# Reading a nanobody interface on a radical SAM protein

The surface this nanobody covers is built from helices, strands and loops, with nonpolar side chains lying among charged ones. It belongs to a radical SAM protein from Bacillales, and the sequence shown may be a single domain of that protein.

Target: MNHSCFVYDERLDIHVPLLERPFEEYALEERLSMIEVWEDIRGRIPSKVMVLERAIERMLREMNEESDFERSCRINGEIAELASRINDLHIWYRTTQDESSVKGHM

Starting nanobody: EVQLVESGGGLVQPGGSLTLSCAASGFTFSIQLMAWYRQAPGKKRELVAYIYGNGNAAYMKSVKGRFTISRDNAKNSVYLQMNSLRAEDTAVYYCAAIGMGTAFSRWGQGTLVTVSS

Structure prediction before any mutation:
């Protein structure tokens, strides 16, 4: 089975399922394998979120100590970018294949 | 019912520009990951670009710097601005709602883009 349907998202640092065909057009063994691969990737998302949360905490401290207004604004923009990554990781974390849909196609 | 309707395809010369549009209905658009795919004659469908509900986008190498994907959540629409077009960009372009499973793996009928002198 070709795993080309998992595409590396550089910003989020995870592989994400970007299917080239409707899911139901894949063979049963391919569909089950794709779910297994995705659940493995999805299971690592909480750790990635924790890394970003720690980075944001460090950057908040740095921003609070910054005396230059323009540098402080740039740090705030970087925090906002990290927060957007956390949001998108949460969206992916909630993305899962309905098991009854897989069984219904068996 | 989920519907995705692409428009804006046509004939354009190399180096030219074209904007594709996709109107979406039948699902919660503002949180949905959206993408553009394309299929050139005799080739498999391939991903071009995708965009998160909040507007953060990613691009395949072949189009990065030339194409821009965008969305308007108030209009339930996604767009693909194509600049510096090349002959190899000739394809049917498909709008897609992305997900694993039948509820979110939907494509439109496509819109043809031809880049030719």
């Amino acid at each position: 089975m070709n795993h080309s349907c998992f595409v590396y998202d550089e910003r989020l640092d995870i592989h994400v399922p970007l299917l080239e065909r409707p899911f139901e057009e894949y063979a049963l063994e391919e569909r089950l394998s794709m779910i297994e691969v995705w659940e493995d990737i999805r299971g690592r998302i909480p750790s990635k979120v924790m890394v970003l949360e720690r980075a944001i905490e460090r950057m908040l401290r740095e921003m609070n100590e910054e005396s230059d207004f323009e540098r402080s604004c740039r740090i705030n923009g970087e925090i906002a970018e990290l927060a957007s990554r956390i949001n998108d990781l949460h969206i992916w974390y909630r993305t899962t294949q309905d098991e009854s849909s897989v069984k219904g196609h068996m | 019912e989920v519907q995705l309707v692409e428009s804006g395809g046509g004939l354009v010369q190399p180096g030219g520009s074209l904007t594709l549009s996709c109107a979406a209905s039948g699902f919660t658009f503002s949180i949905q990951l959206m993408a553009w795919y394309r299929q050139a004659p005799g080739k498999k469908r391939e991903l071009v670009a995708y965009i998160y509900g909040n507007g953060n986008a990613a691009y395949m190498k072949s189009v990065k710097g030339r194409f821009t994907i965008s969305r308007d959540n108030a209009k339930n629409s996604v767009y693909l601005q194509m600049n510096s077009l090349r002959a190899e960009d000739t394809a049917v372009y498909y709008c897609a709602a992305i997900g694993m499973g039948t509820a979110f793996s939907r494509w439109g009928q496509g819109t043809l883009v031809t880049v030719s002198s």

Every structure and effect on binding here comes from a prediction, not an experiment. Residues are numbered sequentially along each chain, without an antibody numbering scheme, and CDR1 to CDR3 are the binder's variable loops. Each trial mutates the best design so far, called the parent, and is compared with it.

## Trial 1

What is the effect of lysine in place of the binder's Tyr52, together with tryptophan in place of Met100? Predicted binding suffers greatly.

In the parent, Tyr52 of CDR2 hydrogen-bonds to target Asp9 and Trp92 and rests against Asp88 and Trp92. Met100 of CDR3 covers a nonpolar patch formed by target Pro17, Phe23 and Met34. The variant has no reliable placement on the target, and neither mutation can be blamed alone.

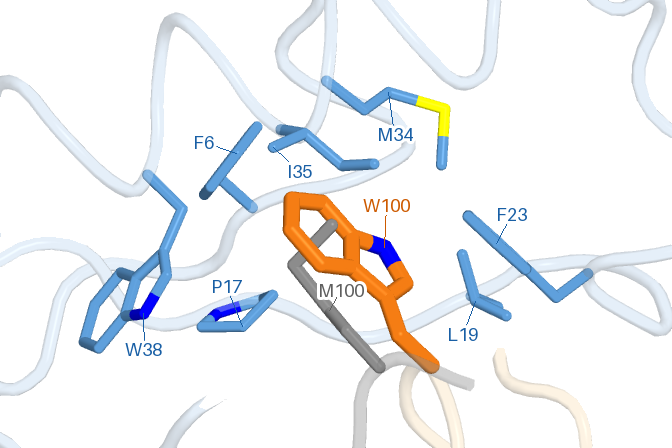
Tryptophan in place of Met100 near target Pro17, Phe23 and Met34, with the old side chain gray, the new one orange and target residues blue. The close-ups each come from a single predicted structure, whose polar contacts are dashed; only those that persist from model to model count as bonds in the text.

## Trial 2

How does binding change with histidine in place of Tyr52 and glutamate in place of Gly101? The pair sharply erodes modelled binding.

The parent's Gly101 hydrogen-bonds through its backbone to target Gln97. Glutamate may restrict that backbone, and histidine may be too short to reach tyrosine's partners, but the variant's position is too uncertain to tell.

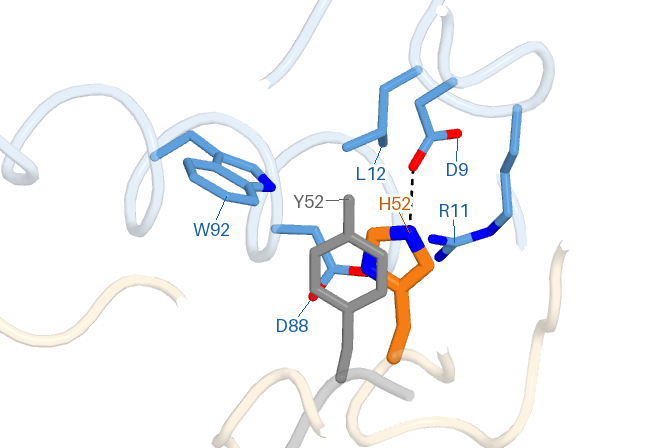
Histidine in place of Tyr52, with target Asp9, Asp88 and Trp92.

## Trial 3

Is the variant with glutamine in place of Met100 the better binder? No, it is predicted to be far worse.

No dependable complex emerges. Glutamine is about as long as methionine but ends in a polar amide, which suggests that the target patch around Phe23 needs a nonpolar partner.

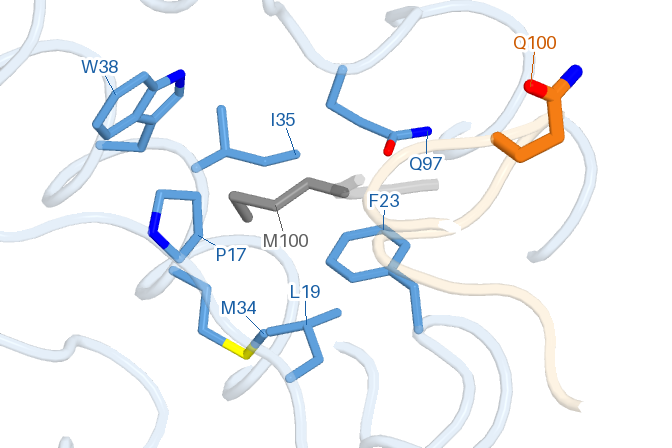
Glutamine in place of Met100, overlaid on the parent's pose beside target Pro17, Phe23 and Met34.

## Trial 4

Is it true that glutamine in place of Tyr50 strengthens binding? It is false: predicted binding gets much weaker.

Tyr50 of CDR2 hydrogen-bonds to target Asp9 and lies against Leu18. Glutamine can also form hydrogen bonds, but probably lacks the reach and flat surface to do both jobs. Where this variant sits remains unresolved.

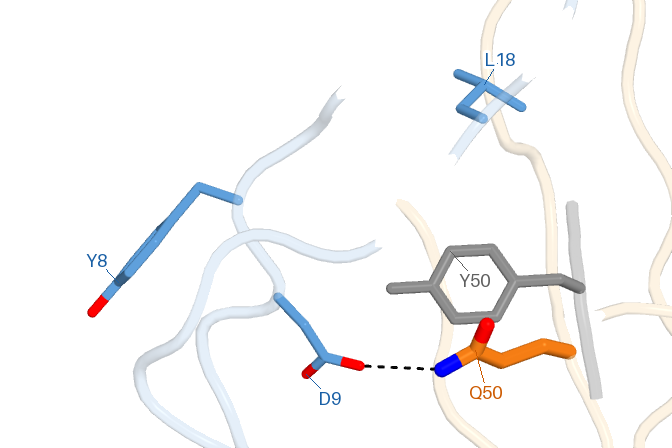
Glutamine in place of Tyr50, with target Tyr8, Asp9 and Leu18.

## Trial 5

Can methionine in place of Tyr52, with glutamine in place of Asn56, be regarded as beneficial? No, the pair is computed to be detrimental.

The parent's Asn56, in CDR2, leans on target Arg11. The variant's contacts cannot be read reliably, but methionine has no hydroxyl to continue Tyr52's hydrogen bonds, which may account for part of the loss.

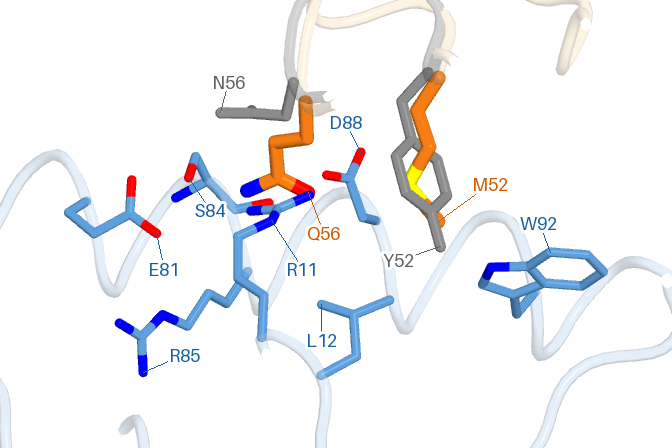
Methionine in place of Tyr52 and glutamine in place of Asn56, overlaid on the parent's pose near target Arg11, Asp88 and Trp92.

## Trial 6

Does glutamine in place of Gly99 favour binding or disfavour it? It favours binding in the prediction, and this variant becomes the parent.

Gly99 of CDR3 only grazes target Leu19, and Gln99 finds no lasting partner, so direct contact does not explain the gain. Elsewhere, binder Tyr37 gains contact with target Glu20, and binder Met100 now lies against target Thr95. Replacing a flexible glycine may reshape the loop.

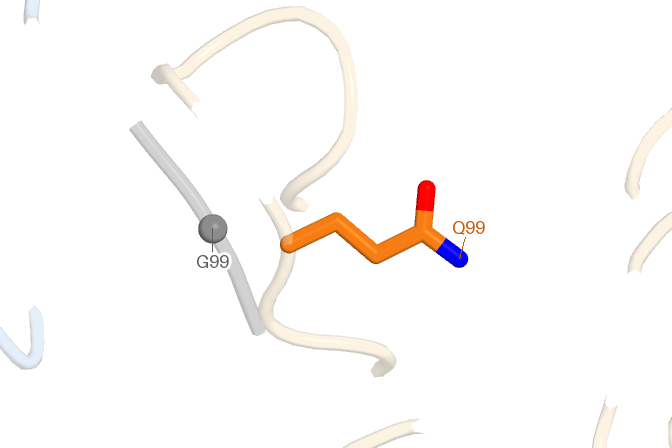
Glutamine in place of Gly99, with the earlier binder overlaid on the variant's pose and no target residue near enough to draw.

## Trial 7

What is the effect of glycine in place of Met100 and histidine in place of Gly101? It is strongly unfavourable for predicted binding.

Met100's contact with target Thr95 dwindles to a light touch, and His101 merely brushes target Thr96, Gln97 and Asp98. Binder Phe104 gains target Leu19, while Tyr37 loses Glu20. The loop seems to surrender a useful side chain for little return.

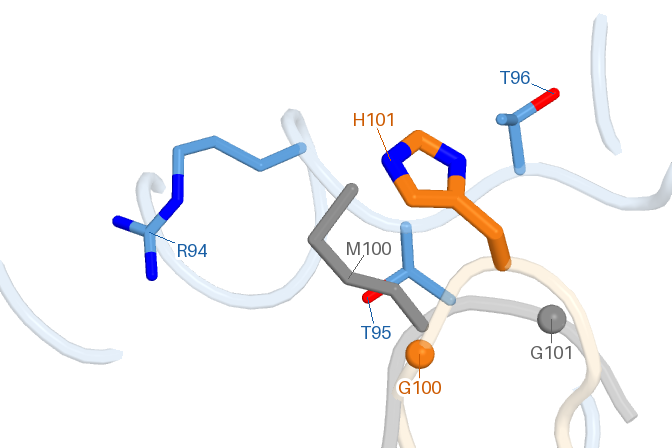
Glycine in place of Met100 and histidine in place of Gly101, with target Arg94, Thr95 and Thr96.

## Trial 8

How do threonine in place of Met100 and leucine in place of Ala103 change binding? They boost modelled binding, and both are carried forward.

Thr100 only skims target Ile91 and Thr95. Where Ala103 has no stable contact, however, Leu103 reaches target Pro17, Phe23 and Gln97, and binder Phe104 joins it on Phe23. Covering the nonpolar patch again is a plausible reason, although the two mutations are not tested separately.

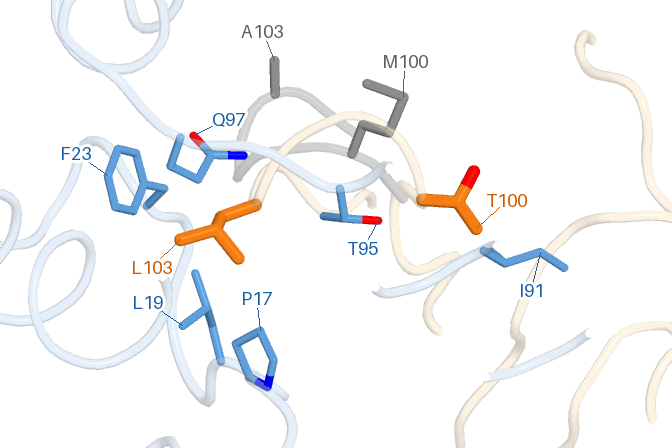
Leucine in place of Ala103 and threonine in place of Met100, with the earlier binder overlaid on the variant's pose near target Pro17, Phe23 and Thr95.

## Trial 9

Does threonine in place of Ile31 make the better binder? No, it is predicted to be comparable, and the parent stays.

Ile31 of CDR1 has no consistent partner, and Thr31 scarcely reaches target Ile91. So peripheral a position appears to accept either side chain.

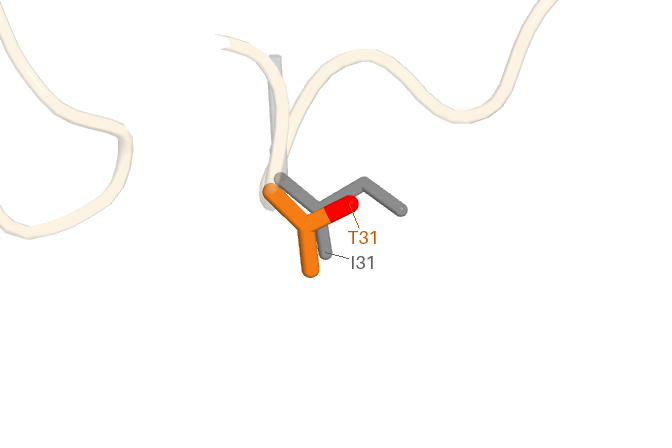
Threonine in place of Ile31, with no target residue close enough to show.

## Trial 10

Is it true that tyrosine in place of Asn54, with lysine in place of Gly101, strengthens binding? It is false: computed binding is essentially unchanged, and neither is kept.

In CDR2, position 54 trades a hydrogen bond to target Asp88 for contact with Asn87. Lys101, like the glycine, only brushes the target around Thr95. The exchanges may cancel or may simply matter little.

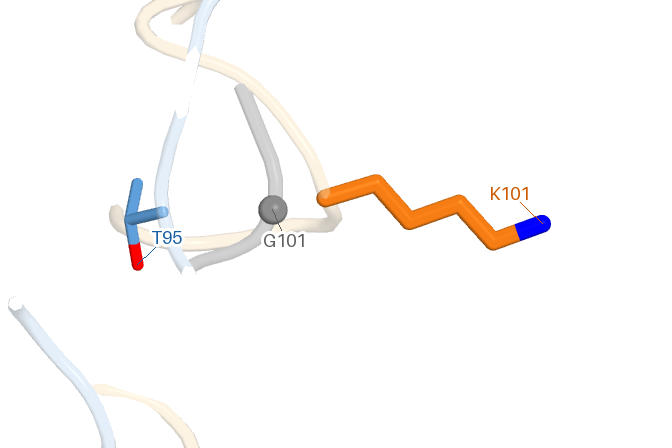
Lysine in place of Gly101, beside target Thr95.

## Trial 11

Can phenylalanine in place of Tyr50 be counted as beneficial? No, it is predicted to be highly detrimental.

The variant cannot be placed with confidence, though it lacks only a hydroxyl. Phenylalanine retains the ring that meets target Leu18 but cannot hydrogen-bond to Asp9. Taken with trial 4, this suggests that the site needs a hydroxyl held at tyrosine's reach.

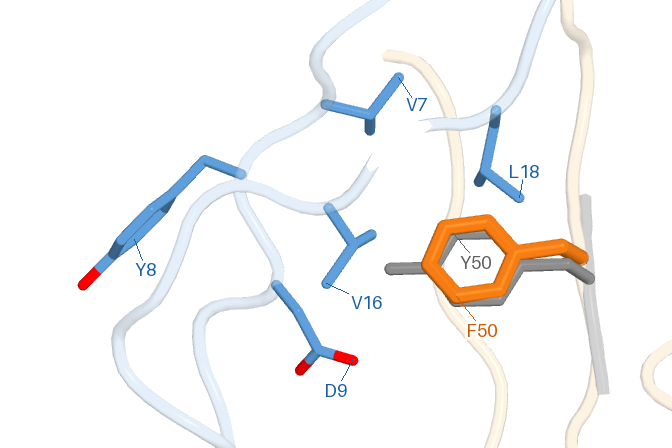
Phenylalanine in place of Tyr50, with target Asp9 and Leu18.

## Trial 12

Do glycine in place of Asn54 and methionine in place of Thr100 favour binding or disfavour it? They are predicted to favour it, and both enter the parent.

Gly54 gives up the hydrogen bond to target Asp88. Met100 settles against target Asp88, Ile91 and Trp92, where threonine makes only glancing contact. Binder Leu103 leaves target Gln97 and gains Met34 and Ile35. Fuller nonpolar packing may outweigh the lost bond, though glycine could contribute too.

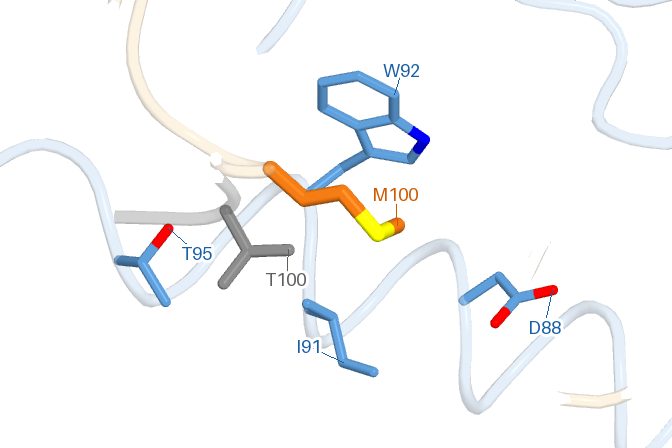
Methionine in place of Thr100, with target Asp88, Ile91, Trp92 and Thr95.

## Trial 13

What effect does serine in place of Thr102 have? Expected binding is about the same, so the parent is retained.

Thr102 of CDR3 rests on target Glu99, whereas serine just grazes Pro17 and Trp38. The threonine contact apparently contributes little.

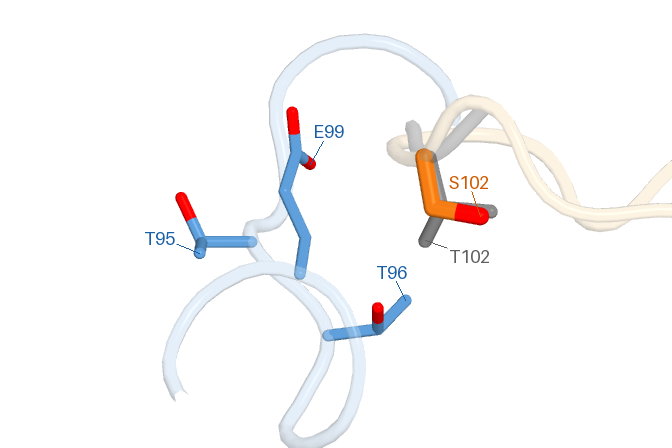
Serine in place of Thr102, with target Thr95, Thr96 and Glu99.

## Trial 14

How does binding change with glutamine in place of Asn56 and isoleucine in place of Leu103? The pair erodes predicted binding and is dropped.

Gln56 keeps the contact with target Arg11. Ile103 holds target Pro17, Phe23 and Trp38 but loses Met34 and Ile35, and binder Met100 slips off Asp88. Isoleucine branches nearer the backbone and may fit the patch less well, though Gln56 could share the blame.

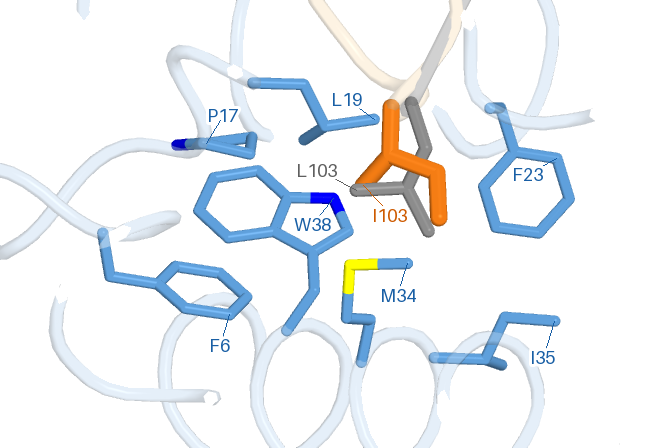
Isoleucine in place of Leu103, with target Pro17, Phe23, Met34, Ile35 and Trp38.

## Trial 15

Is the variant with aspartate in place of Asn56 and phenylalanine in place of Ser105 the better binder? No, it is predicted to be worse and is set aside.

Asp56 gains a salt bridge to target Arg11 and a hydrogen bond to Ser84, but sits near the negative Glu81 and Asp88. In CDR3, Ser105 skims target Arg21 and Pro22, whereas Phe105 presses on Leu18 and Leu19. Among other shifts, binder Ile98 moves from target Leu18 to Trp92, and Met100 loses Asp88 and Trp92. Repulsion, disturbed packing or both may outweigh the new contacts.

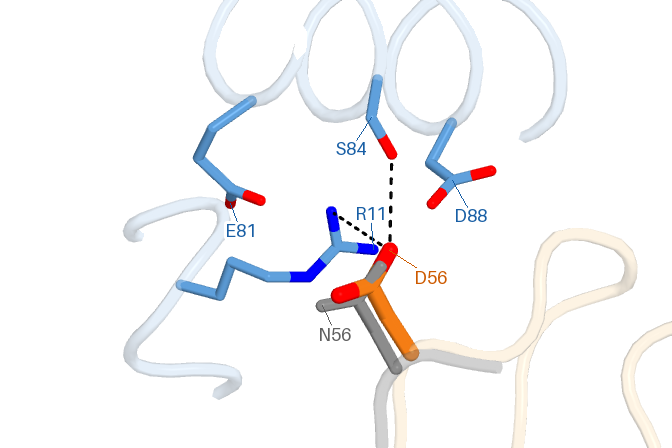
Aspartate in place of Asn56, with target Arg11, Glu81, Ser84 and Asp88.

## Trial 16

Can arginine in place of Gln99 be regarded as beneficial? No, it is computed to be inconsequential, and glutamine stays.

Gln99 has no steady partner, and arginine only just reaches the target's Glu99, forming no salt bridge despite the opposite charges. Binder Met100 loses contact with target Asp88, at little apparent cost.

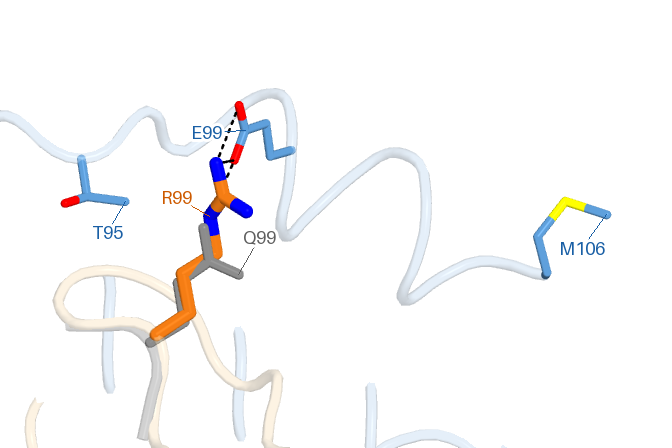
Arginine in place of binder Gln99, with target Thr95, Glu99 and Met106.

## What this target wants

The best design is that of trial 12, with a confidently modelled interface and predicted binding far better than the start's. It carries glycine in place of Asn54, glutamine in place of Gly99 and leucine in place of Ala103, with methionine back at position 100.

Final nanobody: EVQLVESGGGLVQPGGSLTLSCAASGFTFSIQLMAWYRQAPGKKRELVAYIYGGGNAAYMKSVKGRFTISRDNAKNSVYLQMNSLRAEDTAVYYCAAIQMGTLFSRWGQGTLVTVSS

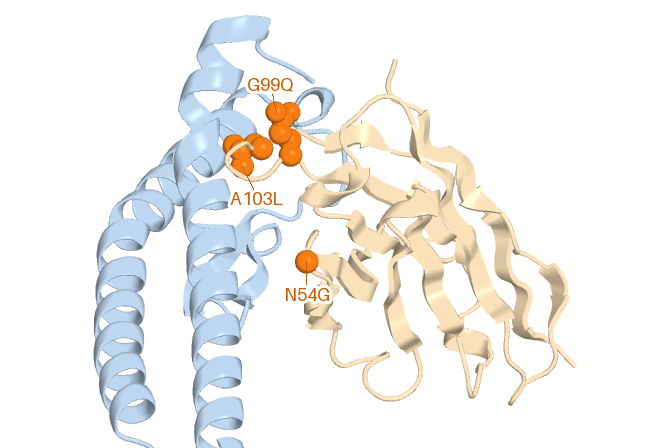
The whole final complex, with the target pale blue, the binder pale orange and side chains that differ from the start as orange spheres.

The predictions favour tyrosines at binder positions 50 and 52, both hydrogen-bonded to target Asp9, although only Tyr50 is tested alone. They also favour nonpolar side chains in CDR3: Leu103 on the target's Pro17, Phe23, Met34, Ile35 and Trp38, and Met100 against Ile91 and Trp92. At binder position 99, glutamine outranks glycine, and arginine does about as well. The framework adds support, with Tyr37 and Leu47 around target Leu18, Lys44 paired with Glu20, and Trp107 along Glu20 to Pro22.

The same predictions argue against removing Tyr50's hydroxyl or offering the nonpolar patch a polar partner. More tentatively, they disfavour a negative charge at binder position 56 combined with bulk at 105. Positions 31 and 102 tolerate the modest changes tried.